Interviewer: The target is bacterial cyclic pyranopterin monophosphate synthase, with this sequence: MLSHIDQNNQPTMVDVSQKKVTVRTAHARTLIVVPSAVLELLEDGEVQSKKGPVFQTASLAGVMGSKKTSELIPLCHPIALEDCQVNITVNENRQIQIDCLVKTSHKTGVEMEALTGATVAALTVYDMCKAVSHEIEIRETRLIEKTGGKRDYRADGA

The starting minibinder is: GVISEVERIYKDTKTGKLLTVKFKFNGEVLNVNLRQITDEDGKDLVYVSVFYEEGDKIRQVIFKIDLETEKVVSTEEEVFMDLN

Predicted complex (target, then binder):
Amino acid sequence: MLSHIDQNNQPTMVDVSQKKVTVRTAHARTLIVVPSAVLELLEDGEVQSKKGPVFQTASLAGVMGSKKTSELIPLCHPIALEDCQVNITVNENRQIQIDCLVKTSHKTGVEMEALTGATVAALTVYDMCKAVSHEIEIRETRLIEKTGGKRDYRADGA
Amino acid sequence: GVISEVERIYKDTKTGKLLTVKFKFNGEVLNVNLRQITDEDGKDLVYVSVFYEEGDKIRQVIFKIDLETEKVVSTEEEVFMDLN
């Protein structure tokens, strides 16, 4: 049997139509334009490359990068993250869309951690796809939303 | 050791319904990835991949959840990548 699984605490699925959050969150997004040859490899939500699965690898890299924000951004202090998710999809405009969502219970916001995670994931997509073409563009990395601080923020059109 | 509590809000790609996947993992979790797959029989599954580090490898545990019954139908563990 698997060593990391408690028989009494297996994954469950429940309906969560409404939850109240008293913690700090941030959501950042990066858009990547790739040649159609890359998108034609998309199957079951993943792009397979010679270096392995692109989206799963980039998602992992983004989470690892988000946790290292204070090592990369000199004026950011270390923050223990309660959660970091990096979701990678192909949007309706045939762009690779990276969404990094970060959560903590702290007095400091986590928008830099979200931006870092989205950025590192984007660089990983580039690295894994560059053998196909160097015509890959990381178009925009932007803050989409933050909550739980003195003032919330949400980008227009988000 | 370390016990990681994992909670992920998941959007069913067919219905748009928001669902939560929630569990505890014995060990430090590096990442969780969720993918929805419809198999050859039309059964909707969610693959929940839990990534963790062990030695010079990143490993994953994959839980396959049937969306209709909301039960884990299989669990696999494998090496995802070598770090060196």

Designer: All structures here are predicted, and every binding outcome is computed from them rather than measured.

Interviewer: The first trial changes the binder's Arg8 to Lys and Asn33 to Ala. What happens?

Designer: Predicted binding is greatly reduced. Arg8, on the binder's first strand, forms a salt bridge with the target's Asp83 and rests against its Gln85, while Asn33, on the third strand, grazes the target's Gln56. The variant has no reliable placement on the target, so its contacts cannot tell us which substitution is responsible.

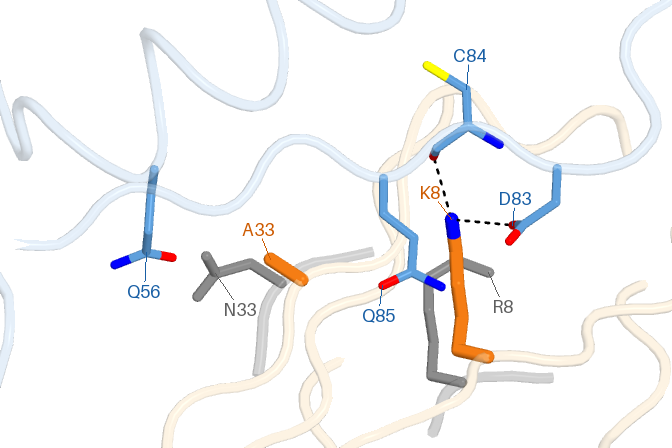
Arg8 to Lys and Asn33 to Ala near the target's Gln56, Asp83 and Gln85, with old side chains in gray, new ones in orange and target residues in blue. Each close-up shows one of several predicted models, with close polar atoms joined by dashes; only those that persist from model to model count as bonds in the text.

Interviewer: What about Arg35 to Phe with Ile65 to Val?

Designer: That pair badly underperforms in silico, again without a dependable pose. Arg35 lies at the edge of the target's Asp44, Glu46 and Gln56, and Ile65 sits against its Met13. Phe removes a positive charge near acidic residues and Val shortens a hydrophobic side chain, so either could contribute. The starting design remains the current lead.

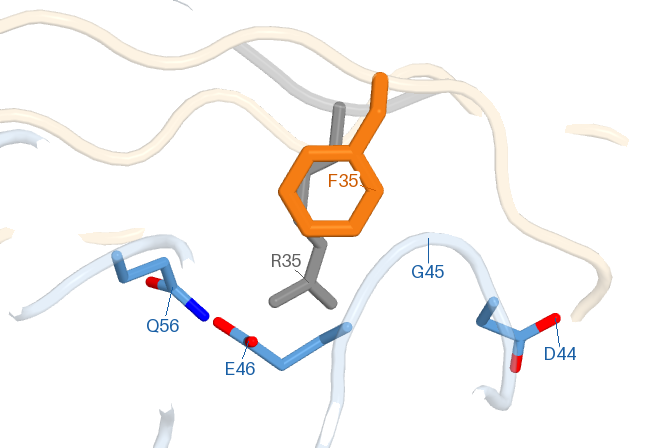
Arg35 to Phe, with the target's Asp44, Glu46 and Gln56.

Interviewer: And Glu7 to Tyr with Glu70 to Leu?

Designer: These are expected to hurt severely. Glu7, on the first strand, makes a salt bridge with the target's Lys19, which neutral Tyr cannot reproduce. Glu70, in a loop, only brushes the target's Met13. The lost charge pair is a plausible cause, but the variant's pose is too uncertain to confirm it.

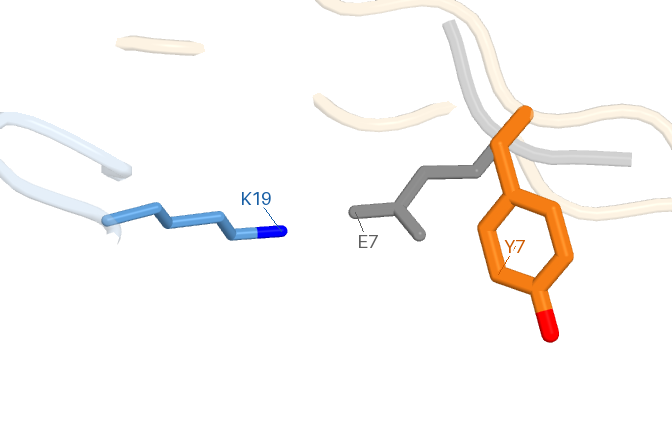
Glu7 to Tyr, overlaid on the earlier design's pose, with the target's Lys19.

Interviewer: How do Arg8 to His and Ser49 to Asn fare?

Designer: They are far inferior by the score, and no convincing complex emerges. His is shorter than Arg and mostly uncharged, so it is probably a poor partner for the target's Asp83. However, Asn also adds bulk on the fourth strand, where Ser49 skims the target's Gln56.

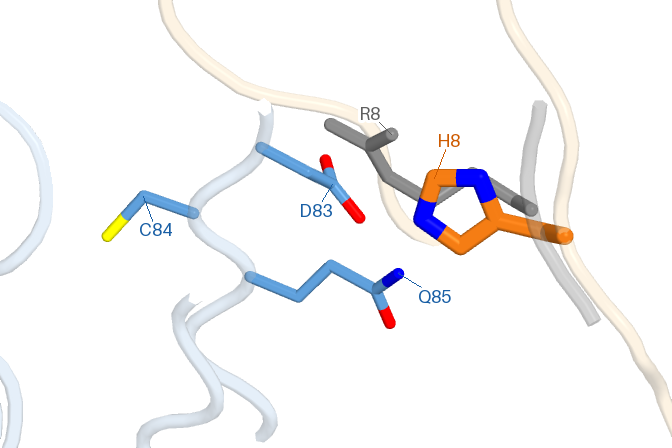
Arg8 to His, with the target's Asp83, Cys84 and Gln85.

Interviewer: What does Ile37 to Lys do alone?

Designer: Predicted binding is essentially unchanged. Both side chains lean on the target's Asp44 from the third strand, though the pose shifts. Lys might seem a natural partner for an acidic loop residue, but no salt bridge appears, and the substitution is not kept.

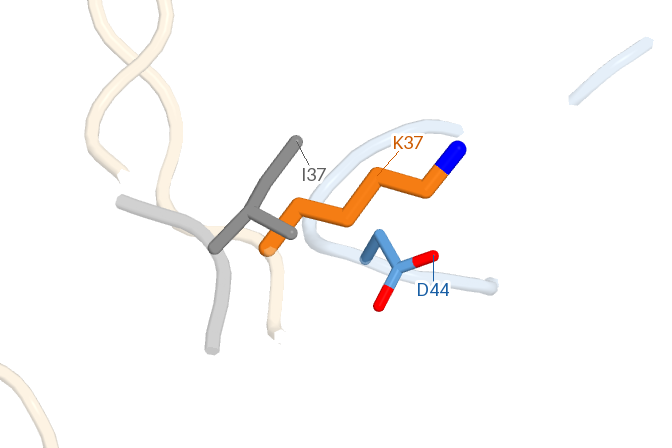
Ile37 to Lys, with the target's Asp44.

Interviewer: And Gly27 to Lys, in a binder loop?

Designer: It outperforms the starting design in silico and becomes the current lead. Gly27 just reaches the target's His4, whereas Lys27 has no persistent target contact, and the binder settles differently. Direct contacts don't explain the gain. Replacing flexible Gly may alter the loop and favor another placement.

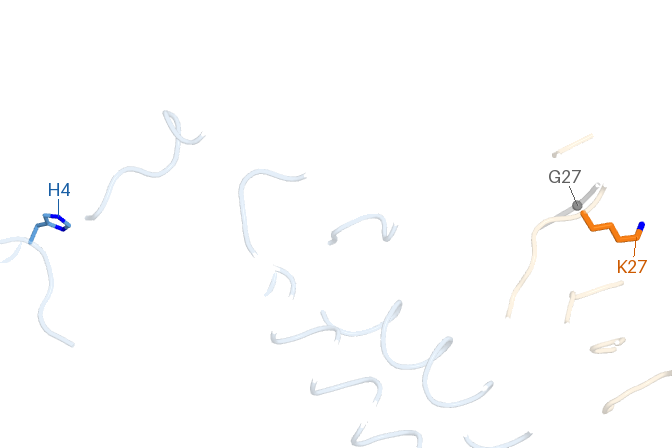
Gly27 to Lys, with the target's His4.

Interviewer: On that background, what comes of Ile37 to Val and Gln60 to Asp?

Designer: Together they are expected to help, and both join the current lead. Val37 rests on the target's Asp44 as Ile did. Asp60, on the fifth strand, stays at the fringe of the target's Gln56 as Gln did. Both side chains are smaller, but the contacts reveal no cause, and neither substitution can take the credit alone.

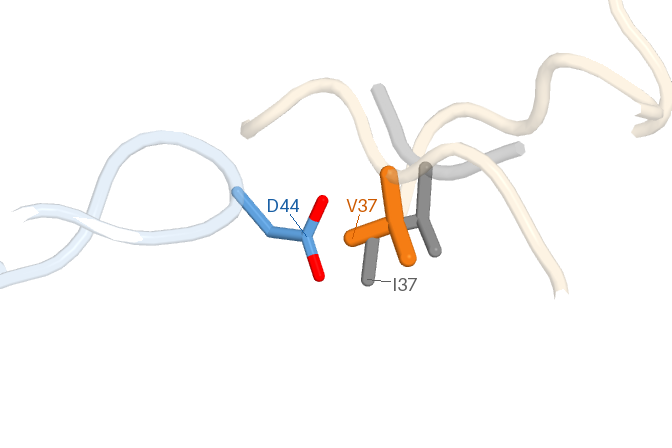
Ile37 to Val, with the target's Asp44.

Interviewer: Now Arg8 to Lys is paired with Ser49 to Gly. What is the result?

Designer: Predicted binding falls sharply. Lys8 keeps the salt bridge to the target's Asp83 and the contact with Gln85, even adding a hydrogen bond to the Cys84 backbone. Gly49 loses Ser's faint touch on the target's Gln56. The pose shifts, bringing the binder's Ile9, Leu19 and Thr20 against the target's Gln85, Met13 and Val14, respectively. Extra contacts evidently need not mean a better design. Gly may loosen its strand, or Lys may fit less well than Arg.

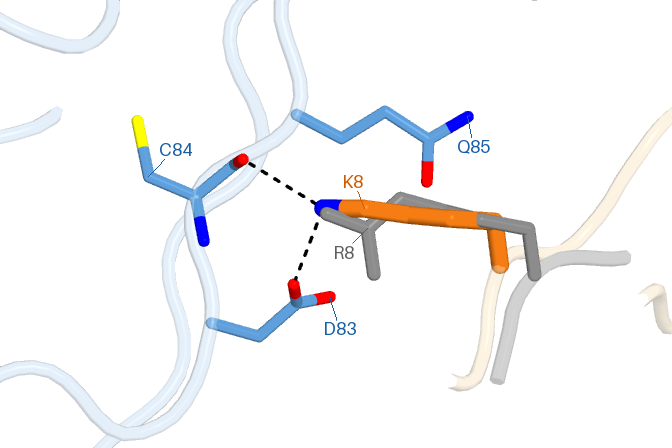
Arg8 to Lys, with the old binder overlaid on the new pose and the target's Asp83, Cys84 and Gln85.

Interviewer: What about Leu30 to Gln?

Designer: It is inferior to the current lead by the score. Leu30, on the third strand, lightly touches Leu60, Val63 and Lys67 on a target helix. Gln keeps those loose contacts and also grazes Met64, in a shifted pose. This patch is largely hydrophobic, so a polar amide probably suits it less well than Leu.

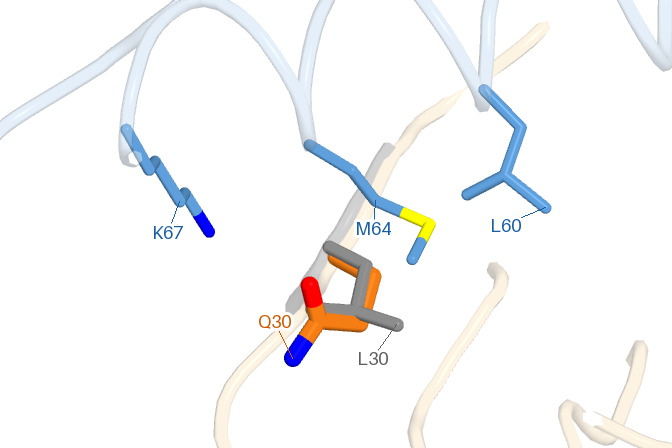
Leu30 to Gln, with the old binder overlaid on the new pose and the target's Leu60, Met64 and Lys67.

Interviewer: How about Asn33 to Thr with Asp60 to Arg?

Designer: The pair performs about level with the current lead in silico. Asn33 sits against the target's Gln56, while Thr only skims Gln56 and Ser59. The longer Arg60 reaches Gln56 with a hydrogen bond. Elsewhere, the binder's Arg35 meets the target's Glu46, and its Phe51 and Met81 meet the target's Leu60. With no net gain, the pair is set aside.

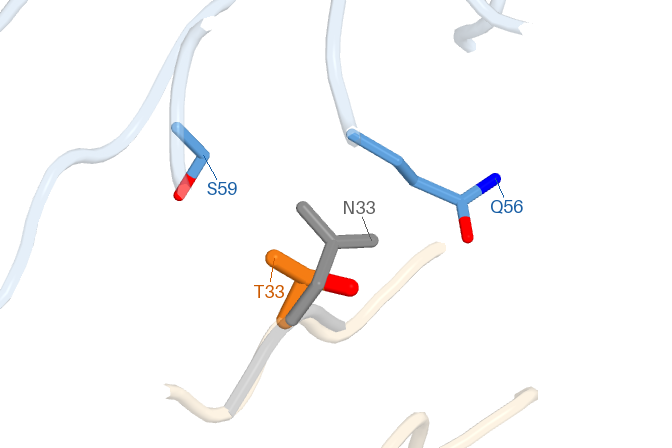
Asn33 to Thr, with the target's Gln56 and Ser59.

Interviewer: And Asn33 to Asp with Glu68 to Lys?

Designer: Those are expected to hurt. Asp33 stays against the target's Gln56 and adds a hydrogen bond to it, while loop position 68 has no lasting target contact either way. The pose moves, with the binder's Ser49 also bonding to Gln56 and its Arg35 meeting the target's Asp44. The contacts don't account for the decline. Burying a charge at 33 could be costly, but the charge reversal at 68 may matter too.

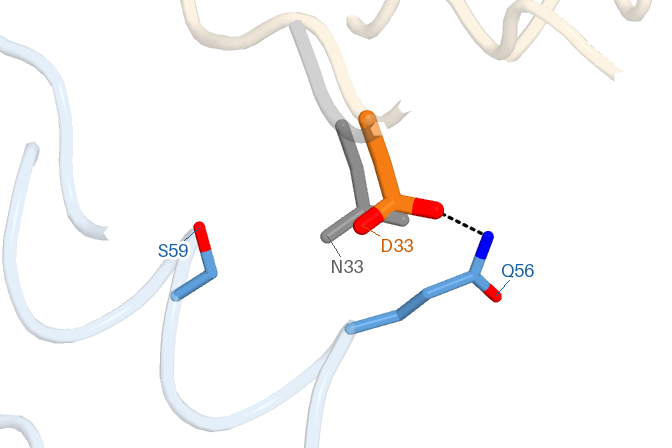
Asn33 to Asp, with the target's Gln56 and Ser59.

Interviewer: What does Asp60 to Arg do by itself?

Designer: It leaves predicted binding much the same and is not adopted. Arg60 again turns a marginal contact with the target's Gln56 into a hydrogen bond, and the binder's Arg35 settles against the target's Glu46. Perhaps the bond only repays the cost of displacing water and restraining a long side chain.

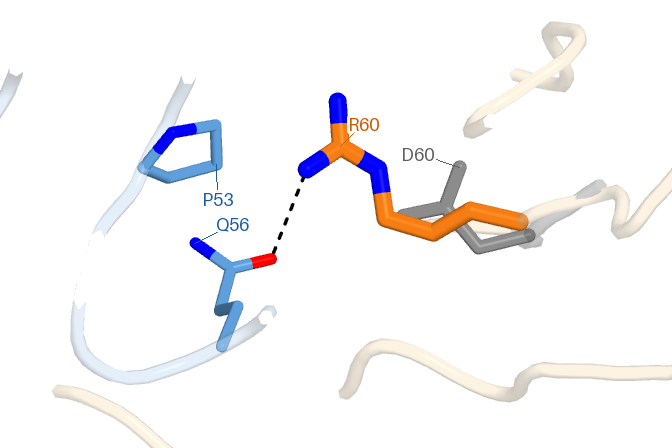
Asp60 to Arg, with the target's Pro53 and Gln56.

Interviewer: And Asn33 to Thr by itself?

Designer: That is expected to make little difference, so Asn stays. Thr trades Asn's closer fit against the target's Gln56 for glancing contact with Gln56 and Ser59. The position seems to accept either small, neutral polar residue. The earlier pair's flat result therefore does not appear to hide a gain cancelled by a loss.

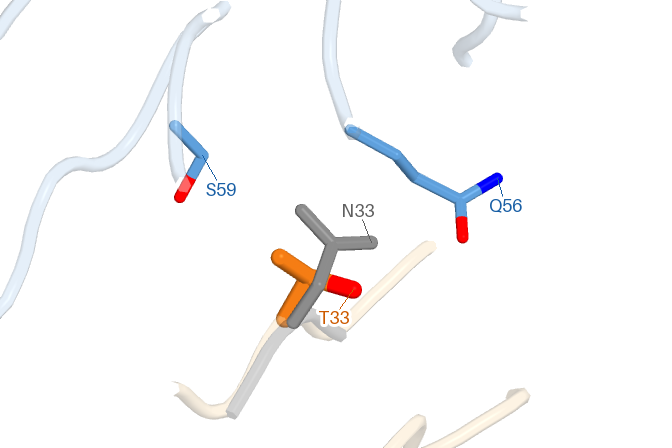
Asn33 to Thr, with the target's Gln56 and Ser59.

Interviewer: What happens when Asp60 to Arg comes with Glu78 to Asp?

Designer: Predicted binding is improved, and both enter the current lead. Arg60 hydrogen-bonds to the target's Gln56, and the binder's Met81 comes against the target's Leu60. Position 78, on the sixth strand, makes no consistent target contact as Glu or Asp. Since Arg60 alone is neutral, Asp78 appears to matter, either itself or in combination. The contacts don't show how, as the Met81 contact also occurs in an earlier variant with no gain.

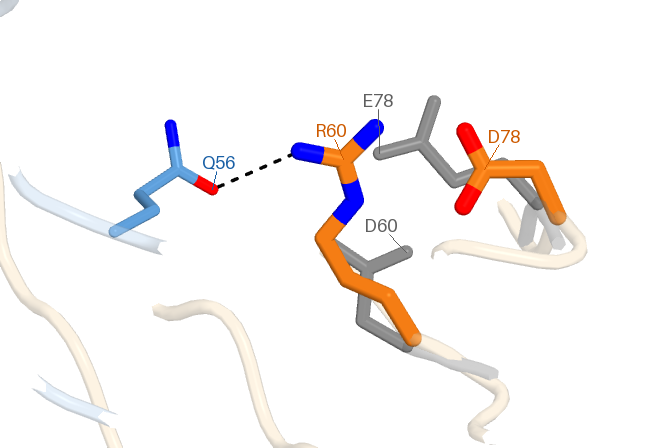
Asp60 to Arg and Glu78 to Asp, with the target's Gln56.

Interviewer: How do Asn31 to Trp and Gln36 to Lys, both on the third strand, compare?

Designer: They underperform in silico by a wide margin. Asn31 hydrogen-bonds to the target's Ser59 and nestles against Leu60 and Val63. Trp touches those residues and Gln56 but loses the bond. The binder's Asn33 and Phe51 also lose their fit against Gln56, and its Arg8 comes away from the target's Gln85. Position 36 stays barely within reach of the target's Asp44. Crowding by the large ring is a likely explanation, though Lys36 cannot be excluded.

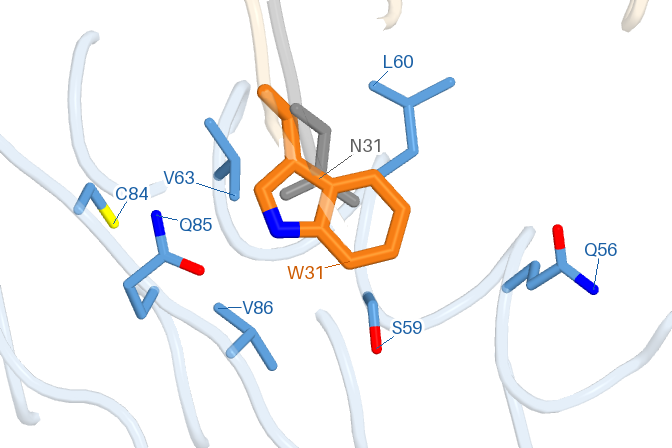
Asn31 to Trp, with the target's Gln56, Ser59, Leu60, Val63 and Gln85.

Interviewer: What about Val37 to Asn with Thr38 to Asn?

Designer: Predicted binding is reduced. Position 37 still rests on the target's Asp44 and position 38 still grazes it, but the binder's Asn33 loses its close contact with the target's Gln56. Val and Thr favor strands more than Asn does, so the third strand may be less well supported. That would also fit the earlier tolerance of Lys37, which sits in strands more readily than Asn.

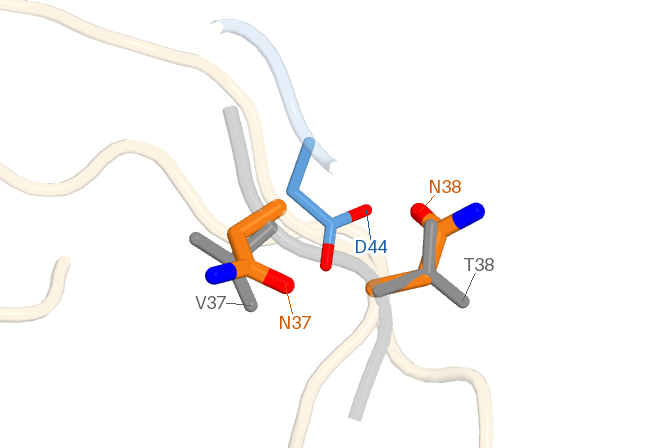
Val37 to Asn and Thr38 to Asn, with the target's Asp44.

Interviewer: And Arg60 to Ile with Phe80 to Tyr?

Designer: That variant is far inferior by the score. Ile60 gives up the hydrogen bond to the target's Gln56. Phe80, on the sixth strand, lies against the target's Pro53, Gln56, Thr57 and Leu60. Tyr hydrogen-bonds to Gln56 and Thr57 but loses the snug fit with Pro53 and Thr57. As the pose shifts, the binder's Met81 leaves the target's Leu60, while its Phe51 and Ile58 gain contacts with Leu60 and Met64, respectively. The added hydroxyl may displace the ring, or position 60 may prefer a polar residue.

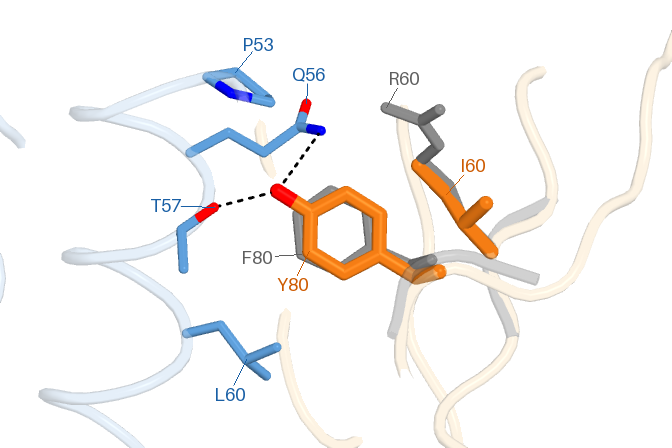
Phe80 to Tyr and Arg60 to Ile, with the old binder overlaid on the new pose and the target's Pro53, Gln56, Thr57 and Leu60.

Interviewer: Which design is best overall?

Designer: It is the one carrying Gly27 to Lys, Ile37 to Val, Gln60 to Arg (by way of Asp) and Glu78 to Asp. It far outperforms the start in silico and has a confidently predicted interface. Its sequence is: GVISEVERIYKDTKTGKLLTVKFKFNKEVLNVNLRQVTDEDGKDLVYVSVFYEEGDKIRRVIFKIDLETEKVVSTEEDVFMDLN

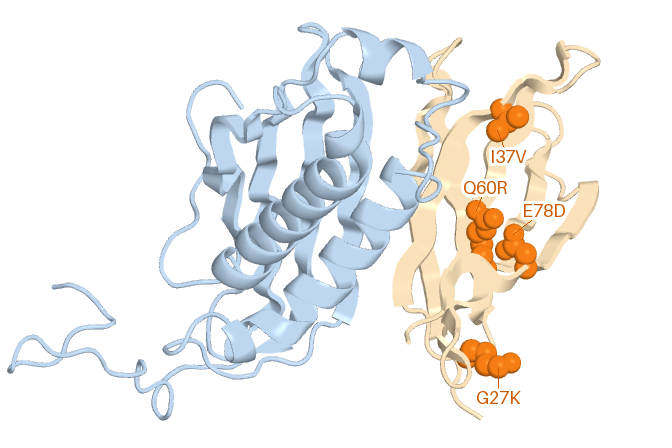
The whole final complex, with the target in pale blue, the binder in pale orange and side chains that differ from the start as orange spheres.

Interviewer: So what does this target want from a binder?

Designer: The predictions favor a sheet laid against the target helix bearing Gln56, Ser59, Leu60 and Val63. The starting design's contacts with the target's N-terminal stretch drop out. The target's Leu60 takes hydrophobic partners, namely the binder's Leu30, Ile58, Phe80 and Met81, with Phe80 also covering Pro53 and Thr57. Compact, polar Asn31 suits the target's Ser59. Around the target's Gln56 sit the binder's Phe51, Arg60 and a small neutral residue at 33, either Asn or Thr.

At the edges, the predictions favor positive charge facing acidic residues, with the binder's Arg8 at the target's Asp83 and Arg35 beside Asp44 and Glu46, plus a strand-friendly Val37. They also favor Lys27 and, alongside Arg60, Asp78, although neither holds the target directly.

Avoid a polar Gln at binder position 30. Be wary of replacing Arg8 or Arg35, and of Trp31, Asp33, Asn at 37 and 38, or Tyr80, though the evidence against these comes only from paired substitutions. An added hydrogen bond is not enough to improve predicted binding here, and variants that disturb the fit along the helix tend to fare worse.